Q: The target is an ArsR family transcriptional regulator: MQEQDYRITLDGVPVEEDSIEAVCRSLKAASHPLRLKIMCLLKNTDMTVQEIVDHVGTTQSNVSQHLAIMRDKGLLLSSKVSNRVYYRLSDSHVALLDACSPLK

The starting minibinder is: SEEEEEEEEAFEEVLKAAMELLKEAEKGDIEAGEYAIALISWYLTVFGTDPEQIEILKELAKKATEYIKKALNQ

In silico complex, binder last:
Amino acid sequence: MQEQDYRITLDGVPVEEDSIEAVCRSLKAASHPLRLKIMCLLKNTDMTVQEIVDHVGTTQSNVSQHLAIMRDKGLLLSSKVSNRVYYRLSDSHVALLDACSPLK
Amino acid sequence: SEEEEEEEEAFEEVLKAAMELLKEAEKGDIEAGEYAIALISWYLTVFGTDPEQIEILKELAKKATEYIKKALNQ
């Protein structure tokens, strides 16, 4: 069992040329301290905007703008449950972050 | 090539964000250190083929680990 197998096969992440460009776009979008913090918060749980705001300590408007960017770039999905909107990481990015969290 | 340009752009963005996170980790922000390591690990998992980039990013991840350990010993 080699580390390379985890790096190459990251569950749900294609490694073809088109997927390479998509992963580059995702890495560029995640290369922002606030957006990366949001991704790590959403790794194992869905959250509303207010719950995210409570953890990151900036304005709801600022968080909402970052969430829109992240969703547009394919990092996040949203769903409506009752009268609340929840955000979650896409399944491919959950698997990627799990593989890249060496401090657990 | 075009793929090499995309990789270099992603590297520069990752490097910039990791360095910003390391500044906070040095001040004792353990989560910032963890975020830096996660971002670096993500990049290296996907692209880790350029020896110079690998060395730079591994050195930053090592510093983040050291800052986290220091903060945990407070």
């Amino acid at each position: 069992m080699q580390e390379q197998d985890y790096r190459i096969t990251l569950d749900g992440v294609p490694v073809e040329e088109d997927s390479i460009e998509a992963v580059c776009r995702s890495l560029k979008a995640a290369s922002h301290p606030l957006r990366l913090k949001i991704m790590c918060l959403l790794k194992n749980t869905d959250m509303t905007v207010q719950e995210i705001v409570d953890h990151v300590g900036t304005t709801q408007s600022n968080v909402s703008q970052h969430l829109a960017i992240m969703r547009d770039k394919g990092l996040l999905l949203s769903s409506k449950v009752s009268n609340r909107v929840y955000y979650r990481l896409s399944d491919s990015h959950v698997a990627l972050l799990d593989a890249c969290s060496p401090l657990k | 090539s075009e793929e090499e340009e995309e990789e270099e752009e992603a590297f520069e963005e990752v490097l910039k964000a990791a360095m910003e996170l390391l500044k906070e980790a040095e001040k004792g922000d353990i989560e910032a250190g963890e975020y830096a390591i996660a971002l670096i690990s993500w990049y290296l998992t996907v692209f880790g083929t350029d020896p110079e980039q690998i060395e730079i990013l591994k050195e930053l991840a090592k510093k983040a680990t050291e800052y986290i350990k220091k903060a945990l010993n407070q």

A: All structures and outcomes here are model predictions, so experiments might show something different.

Q: What does A to N at binder position 10 do?

A: It ranks worse than the start. A10, in the first helix, grazes target C24 and K28. The variant has no reliable pose, so crowding by the larger, polar asparagine is only a possible explanation.

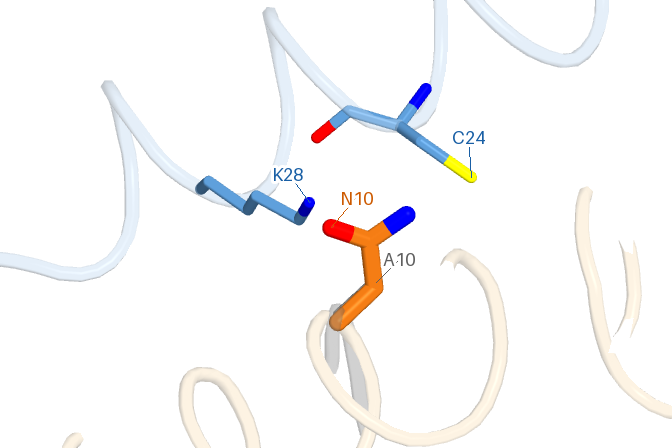
A to N at position 10 is overlaid on the earlier pose, with the old side chain gray, the new one orange and target C24 and K28 blue. Throughout, dashed lines are the polar contacts of just the one model drawn; the text counts only contacts that most of the models share.

Q: What about E to L at position 6, E to K at 13 and E to A at 31?

A: The combination is computed to be unfavorable. Originally, binder E6 forms a salt bridge with target K28, binder E13 lies against that lysine, and binder E31 has no steady partner. Losing negative charge there could hurt, but the new pose is uncertain and no replacement is isolated.

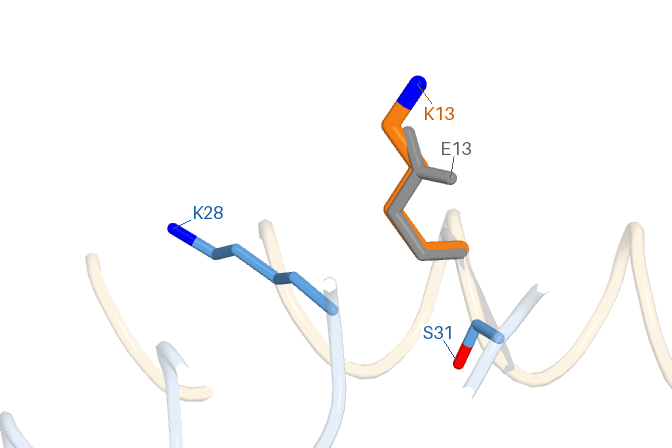
E to K at position 13 is superimposed on the earlier pose beside target K28 and S31.

Q: And E to Y at position 3, V to Y at 14 and F to S at 47?

A: The modelled interaction gets weaker. Binder E3 and V14 make little contact, whereas F47 rests on target I20, C24 and L27. Serine may cover that patch poorly, or a tyrosine may intrude; no dependable pose emerges to settle it.

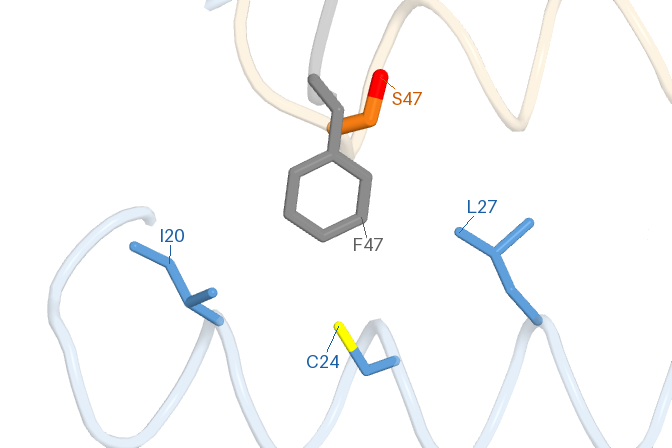
F to S at position 47 appears on the earlier pose with target I20, C24 and L27.

Q: How do S to N at position 41, T to I at 45 and V to P at 46 fare?

A: Together they are predicted to be harmful. In the binder's second helix, S41 meets target C100, T45 skims the surface and V46 meets target V23. Proline could disrupt this helix, though the variant cannot be placed confidently.

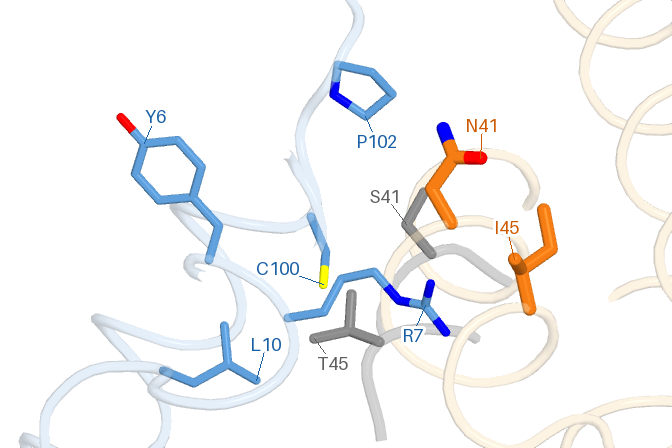
S to N at position 41 and T to I at 45 are overlaid on the earlier pose near target R7, L10 and C100.

Q: What happens with L to D at position 21?

A: This trial ranks worse. Binder L21 lies against target P33, and a charged aspartate probably suits that nonpolar ring poorly. Its own contacts are unresolved.

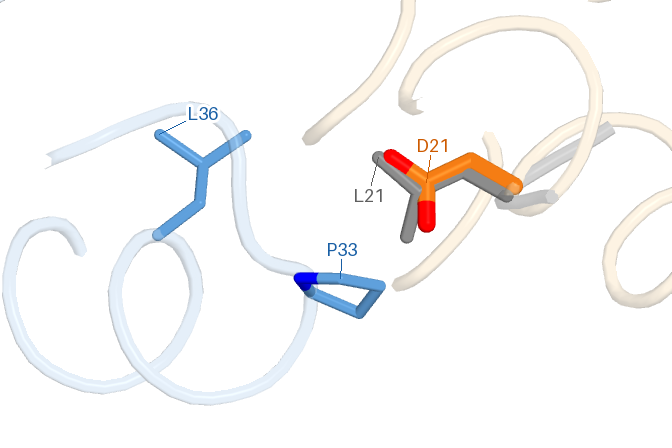
L to D at position 21 is laid onto the earlier pose beside target P33 and L36.

Q: And E to V at position 34?

A: The predicted interaction weakens. Binder E34, in the second helix, touches target L103. Valine is shorter and less suited to helices, which might matter, but there is no trustworthy pose to check.

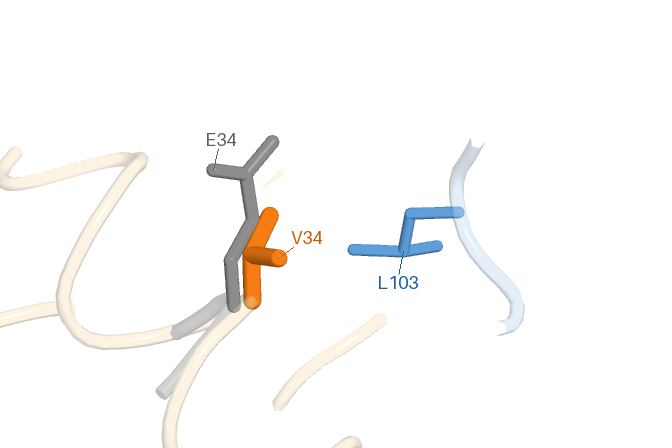
E to V at position 34 is drawn on the earlier pose with target L103.

Q: What does T to L at position 45 do?

A: It ranks better, displacing the start as the incumbent, the best design so far. Binder T45 only brushes target R7, L10 and C100, while leucine settles against L10. The longer, nonpolar side chain plausibly makes a better hydrophobic match.

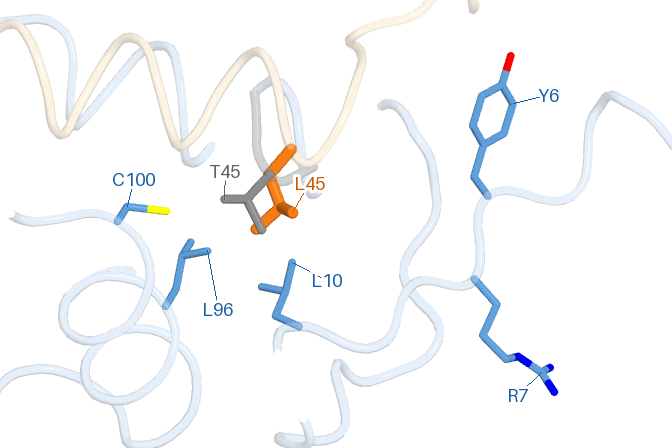
T to L at position 45 is shown with target R7, L10 and C100.

Q: What about E to Y at position 2?

A: The ranking hardly moves, so the incumbent stays. Tyrosine reaches target E21 where glutamate has no stable contact, and binder L45 picks up target V13. Extra contacts need not bring a predicted gain.

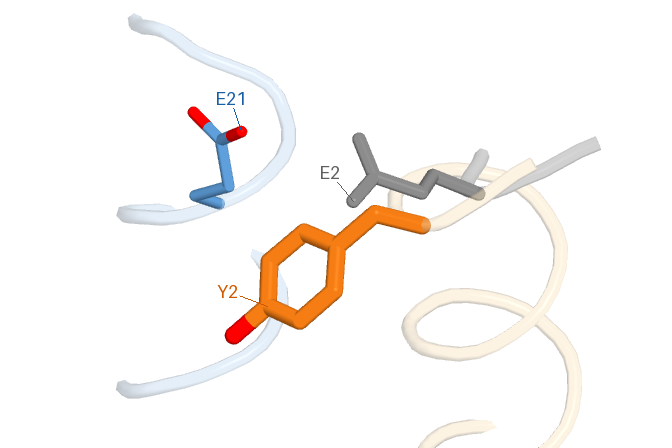
E to Y at position 2 appears beside target E21.

Q: And A to M at position 38?

A: The modelled interaction gets much stronger, and the replacement is kept. From the second helix, alanine scarcely reaches target L97, C100 and P102. Methionine nestles against target C40, L97 and C100, suggesting that its long, flexible side chain fills a hydrophobic gap. Binder V14 and Y43 also gain contact with target L27, although binder E6 now approaches the like-charged target E21.

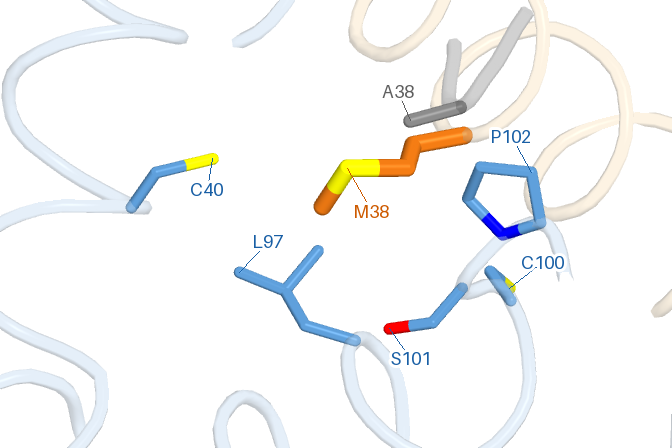
A to M at position 38 is shown among target C40, L97, C100 and P102.

Q: How does F to V at position 47 fare?

A: It is predicted to be helpful and joins the incumbent. Phenylalanine spans target I20, V23, C24 and L27; valine keeps only I20. Meanwhile, binder E7 gains target I20, binder V14 loses target L27, and binder E6 is no longer near target E21. Less bulk may let the helices settle more comfortably.

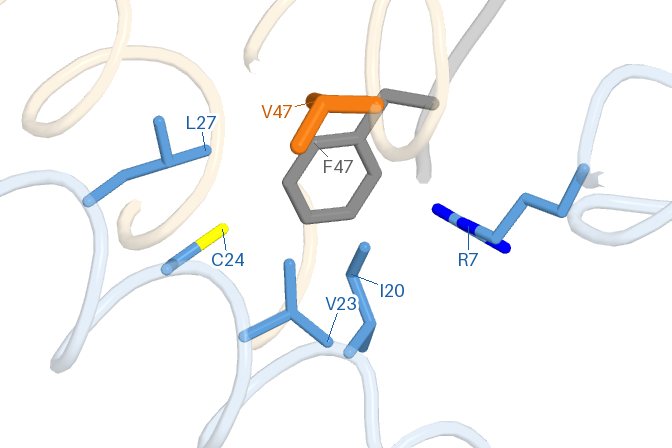
F to V at position 47 appears with target I20, V23, C24 and L27.

Q: And V to A at position 47?

A: This is predicted to be harmless but no improvement, so valine stays. Alanine only grazes target I20, C24 and L27, while binder V46 gains target L27, perhaps compensating.

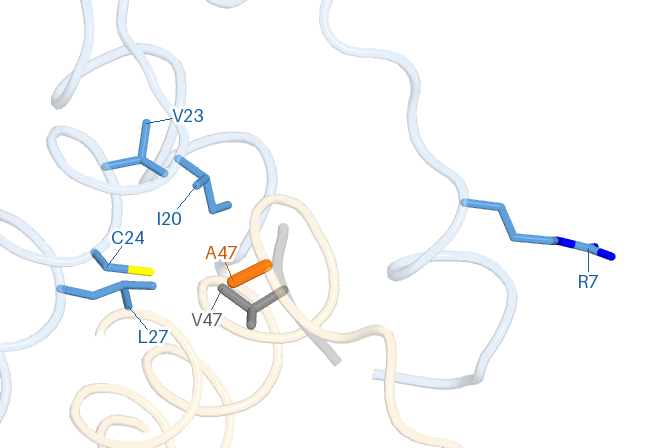
V to A at position 47 is drawn beside target I20, C24 and L27.

Q: What about W to M at position 42, V to E at 46 and E to K at 55?

A: The trial ranks far worse than the incumbent. Binder W42 occupies a broad pocket including target L27, M39 and L96, and binder V46 meets target V23. Binder E55, in the third helix, has no steady contact. Placing a charge against target V23 is a plausible problem, but the pose is uncertain and the effects cannot be separated.

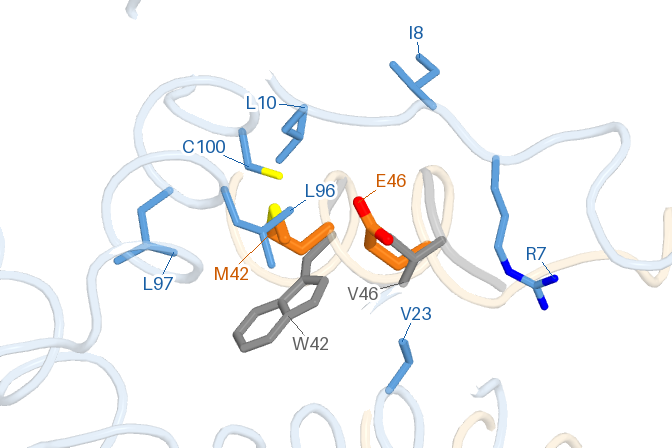
W to M at position 42 and V to E at 46 are overlaid on the earlier pose near target V23, L96 and C100.

Q: And E to I at position 6, E to M at 9 and A to P at 17?

A: These are computed to be strongly unfavorable together. Binder E6 and E9 form salt bridges with target K28, which nonpolar replacements cannot do. Proline may also distort the first helix where A17 meets target S31. No reliable arrangement distinguishes these explanations.

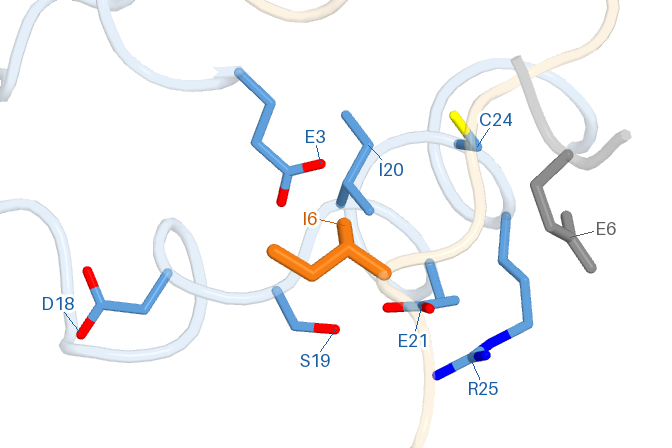
E to I at position 6 is superimposed on the earlier pose near target I20, E21 and C24.

Q: What does L to Q at position 21 do?

A: The modelled interaction gets much weaker. Glutamine still touches target P33, and binder M38 and V47 even gain target P102 and C24, respectively, so the contacts do not explain the drop. Taken with the aspartate trial, it suggests a preference for a nonpolar side chain.

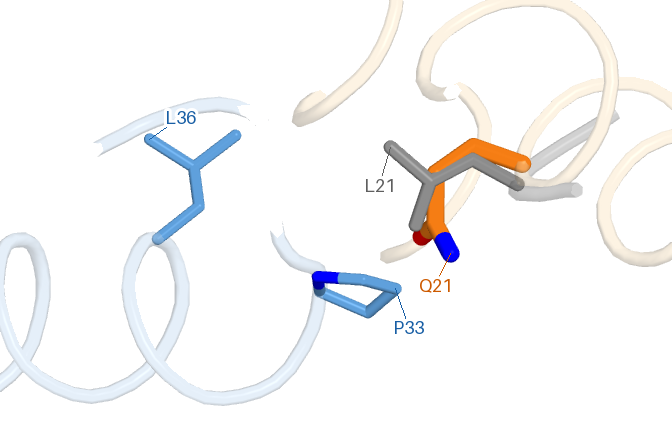
L to Q at position 21 is shown with target P33 and L36.

Q: How about W to Y at position 42?

A: It ranks worse. Tyrosine adds a hydrogen bond to target H93 but loses tryptophan's contacts with target S26, M39 and L97, and binder M38 loses target C100. The bond apparently does not offset the altered packing.

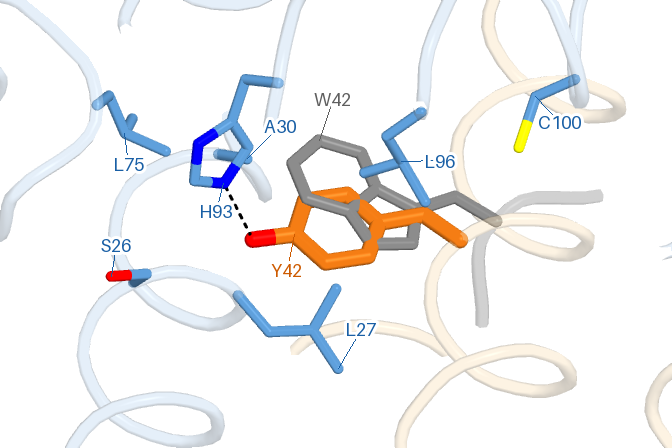
W to Y at position 42 appears among target S26, L27, H93 and L96.

Q: What about A to T at position 17, S to N at 41 and T to R at 49?

A: The set is computed to be favorable, and all three enter the incumbent. Binder T17 keeps alanine's contact with target S31, hydrogen bonds to its backbone and reaches target H32 and P33. Binder N41 keeps serine's contact with target C100 and likewise adds a backbone hydrogen bond. Binder loop position 49 has no steady partner before or after. The new bonds may explain the gain, but no single replacement can be credited.

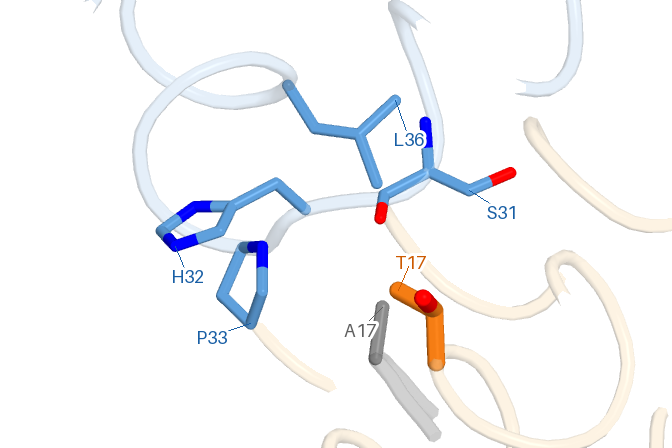
A to T at position 17 is shown with target S31, H32 and P33.

Q: And V to M at position 14?

A: The predicted effect is neutral, and valine is retained. It lightly brushes target L27 and S31, while methionine brushes only S31, so the added length finds no new packing.

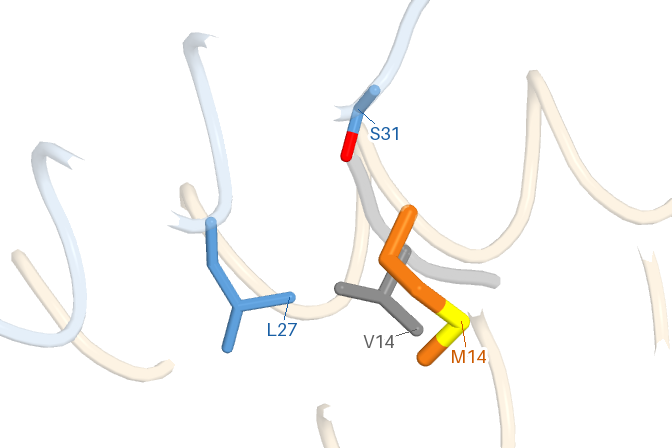
V to M at position 14 is drawn beside target L27 and S31.

Q: What happens with E to Y at position 6, W to M at 42 and L to K at 72?

A: The trial ranks about the same, leaving the incumbent in place. Binder Y6 touches target E21 and C24 but lacks the salt bridge to target K28. Binder M42 retains only target L96 and C100, and position 72 stays unengaged. Binder Y43 loses target L27, while binder E3 is no longer near the like-charged target E21. Gains and losses may cancel; evidently tryptophan is replaceable in this combination.

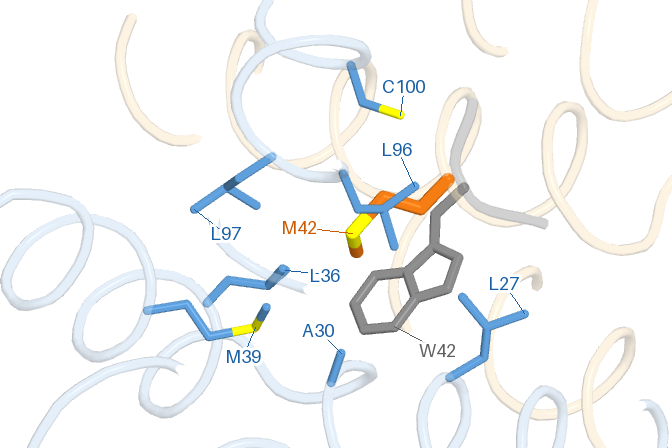
W to M at position 42 appears among target L27, M39, L96 and C100.

Q: Which design is best overall?

A: The incumbent carrying T17, M38, N41, L45, V47 and R49 ranks far better than the start and has a confidently predicted interface. Its sequence is: SEEEEEEEEAFEEVLKTAMELLKEAEKGDIEAGEYAIMLINWYLLVVGRDPEQIEILKELAKKATEYIKKALNQ

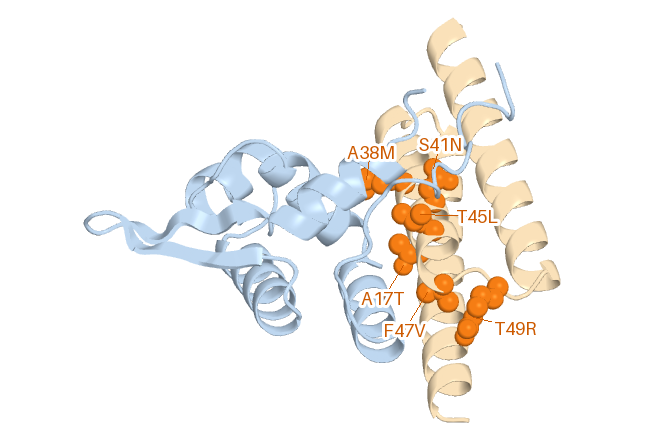
The whole final complex shows the target pale blue, the binder pale orange and side chains that differ from the start as orange spheres.

Q: What does this target want from a binder?

A: The predictions favor a hydrophobic face on the second helix, especially methionine at 38 against target C40, L97 and C100, and leucine at 45 against target L10. Tryptophan at 42 packs broadly and outranks tyrosine, while valine at 46 covers target V23. At 47, valine outranks phenylalanine, and alanine does about as well as valine.

On the first helix, they favor leucine at 21 against target P33. Threonine at 17 and asparagine at 41 offer hydrogen bonds to the target backbone, and glutamates at 6 and 9 complement target K28, although the support for these comes only from combined replacements.

The clearest thing to avoid is a polar or charged residue at 21. The predictions also disfavor asparagine at 10, valine at 34 and, less certainly, a charge at 46 or proline in either contacting helix.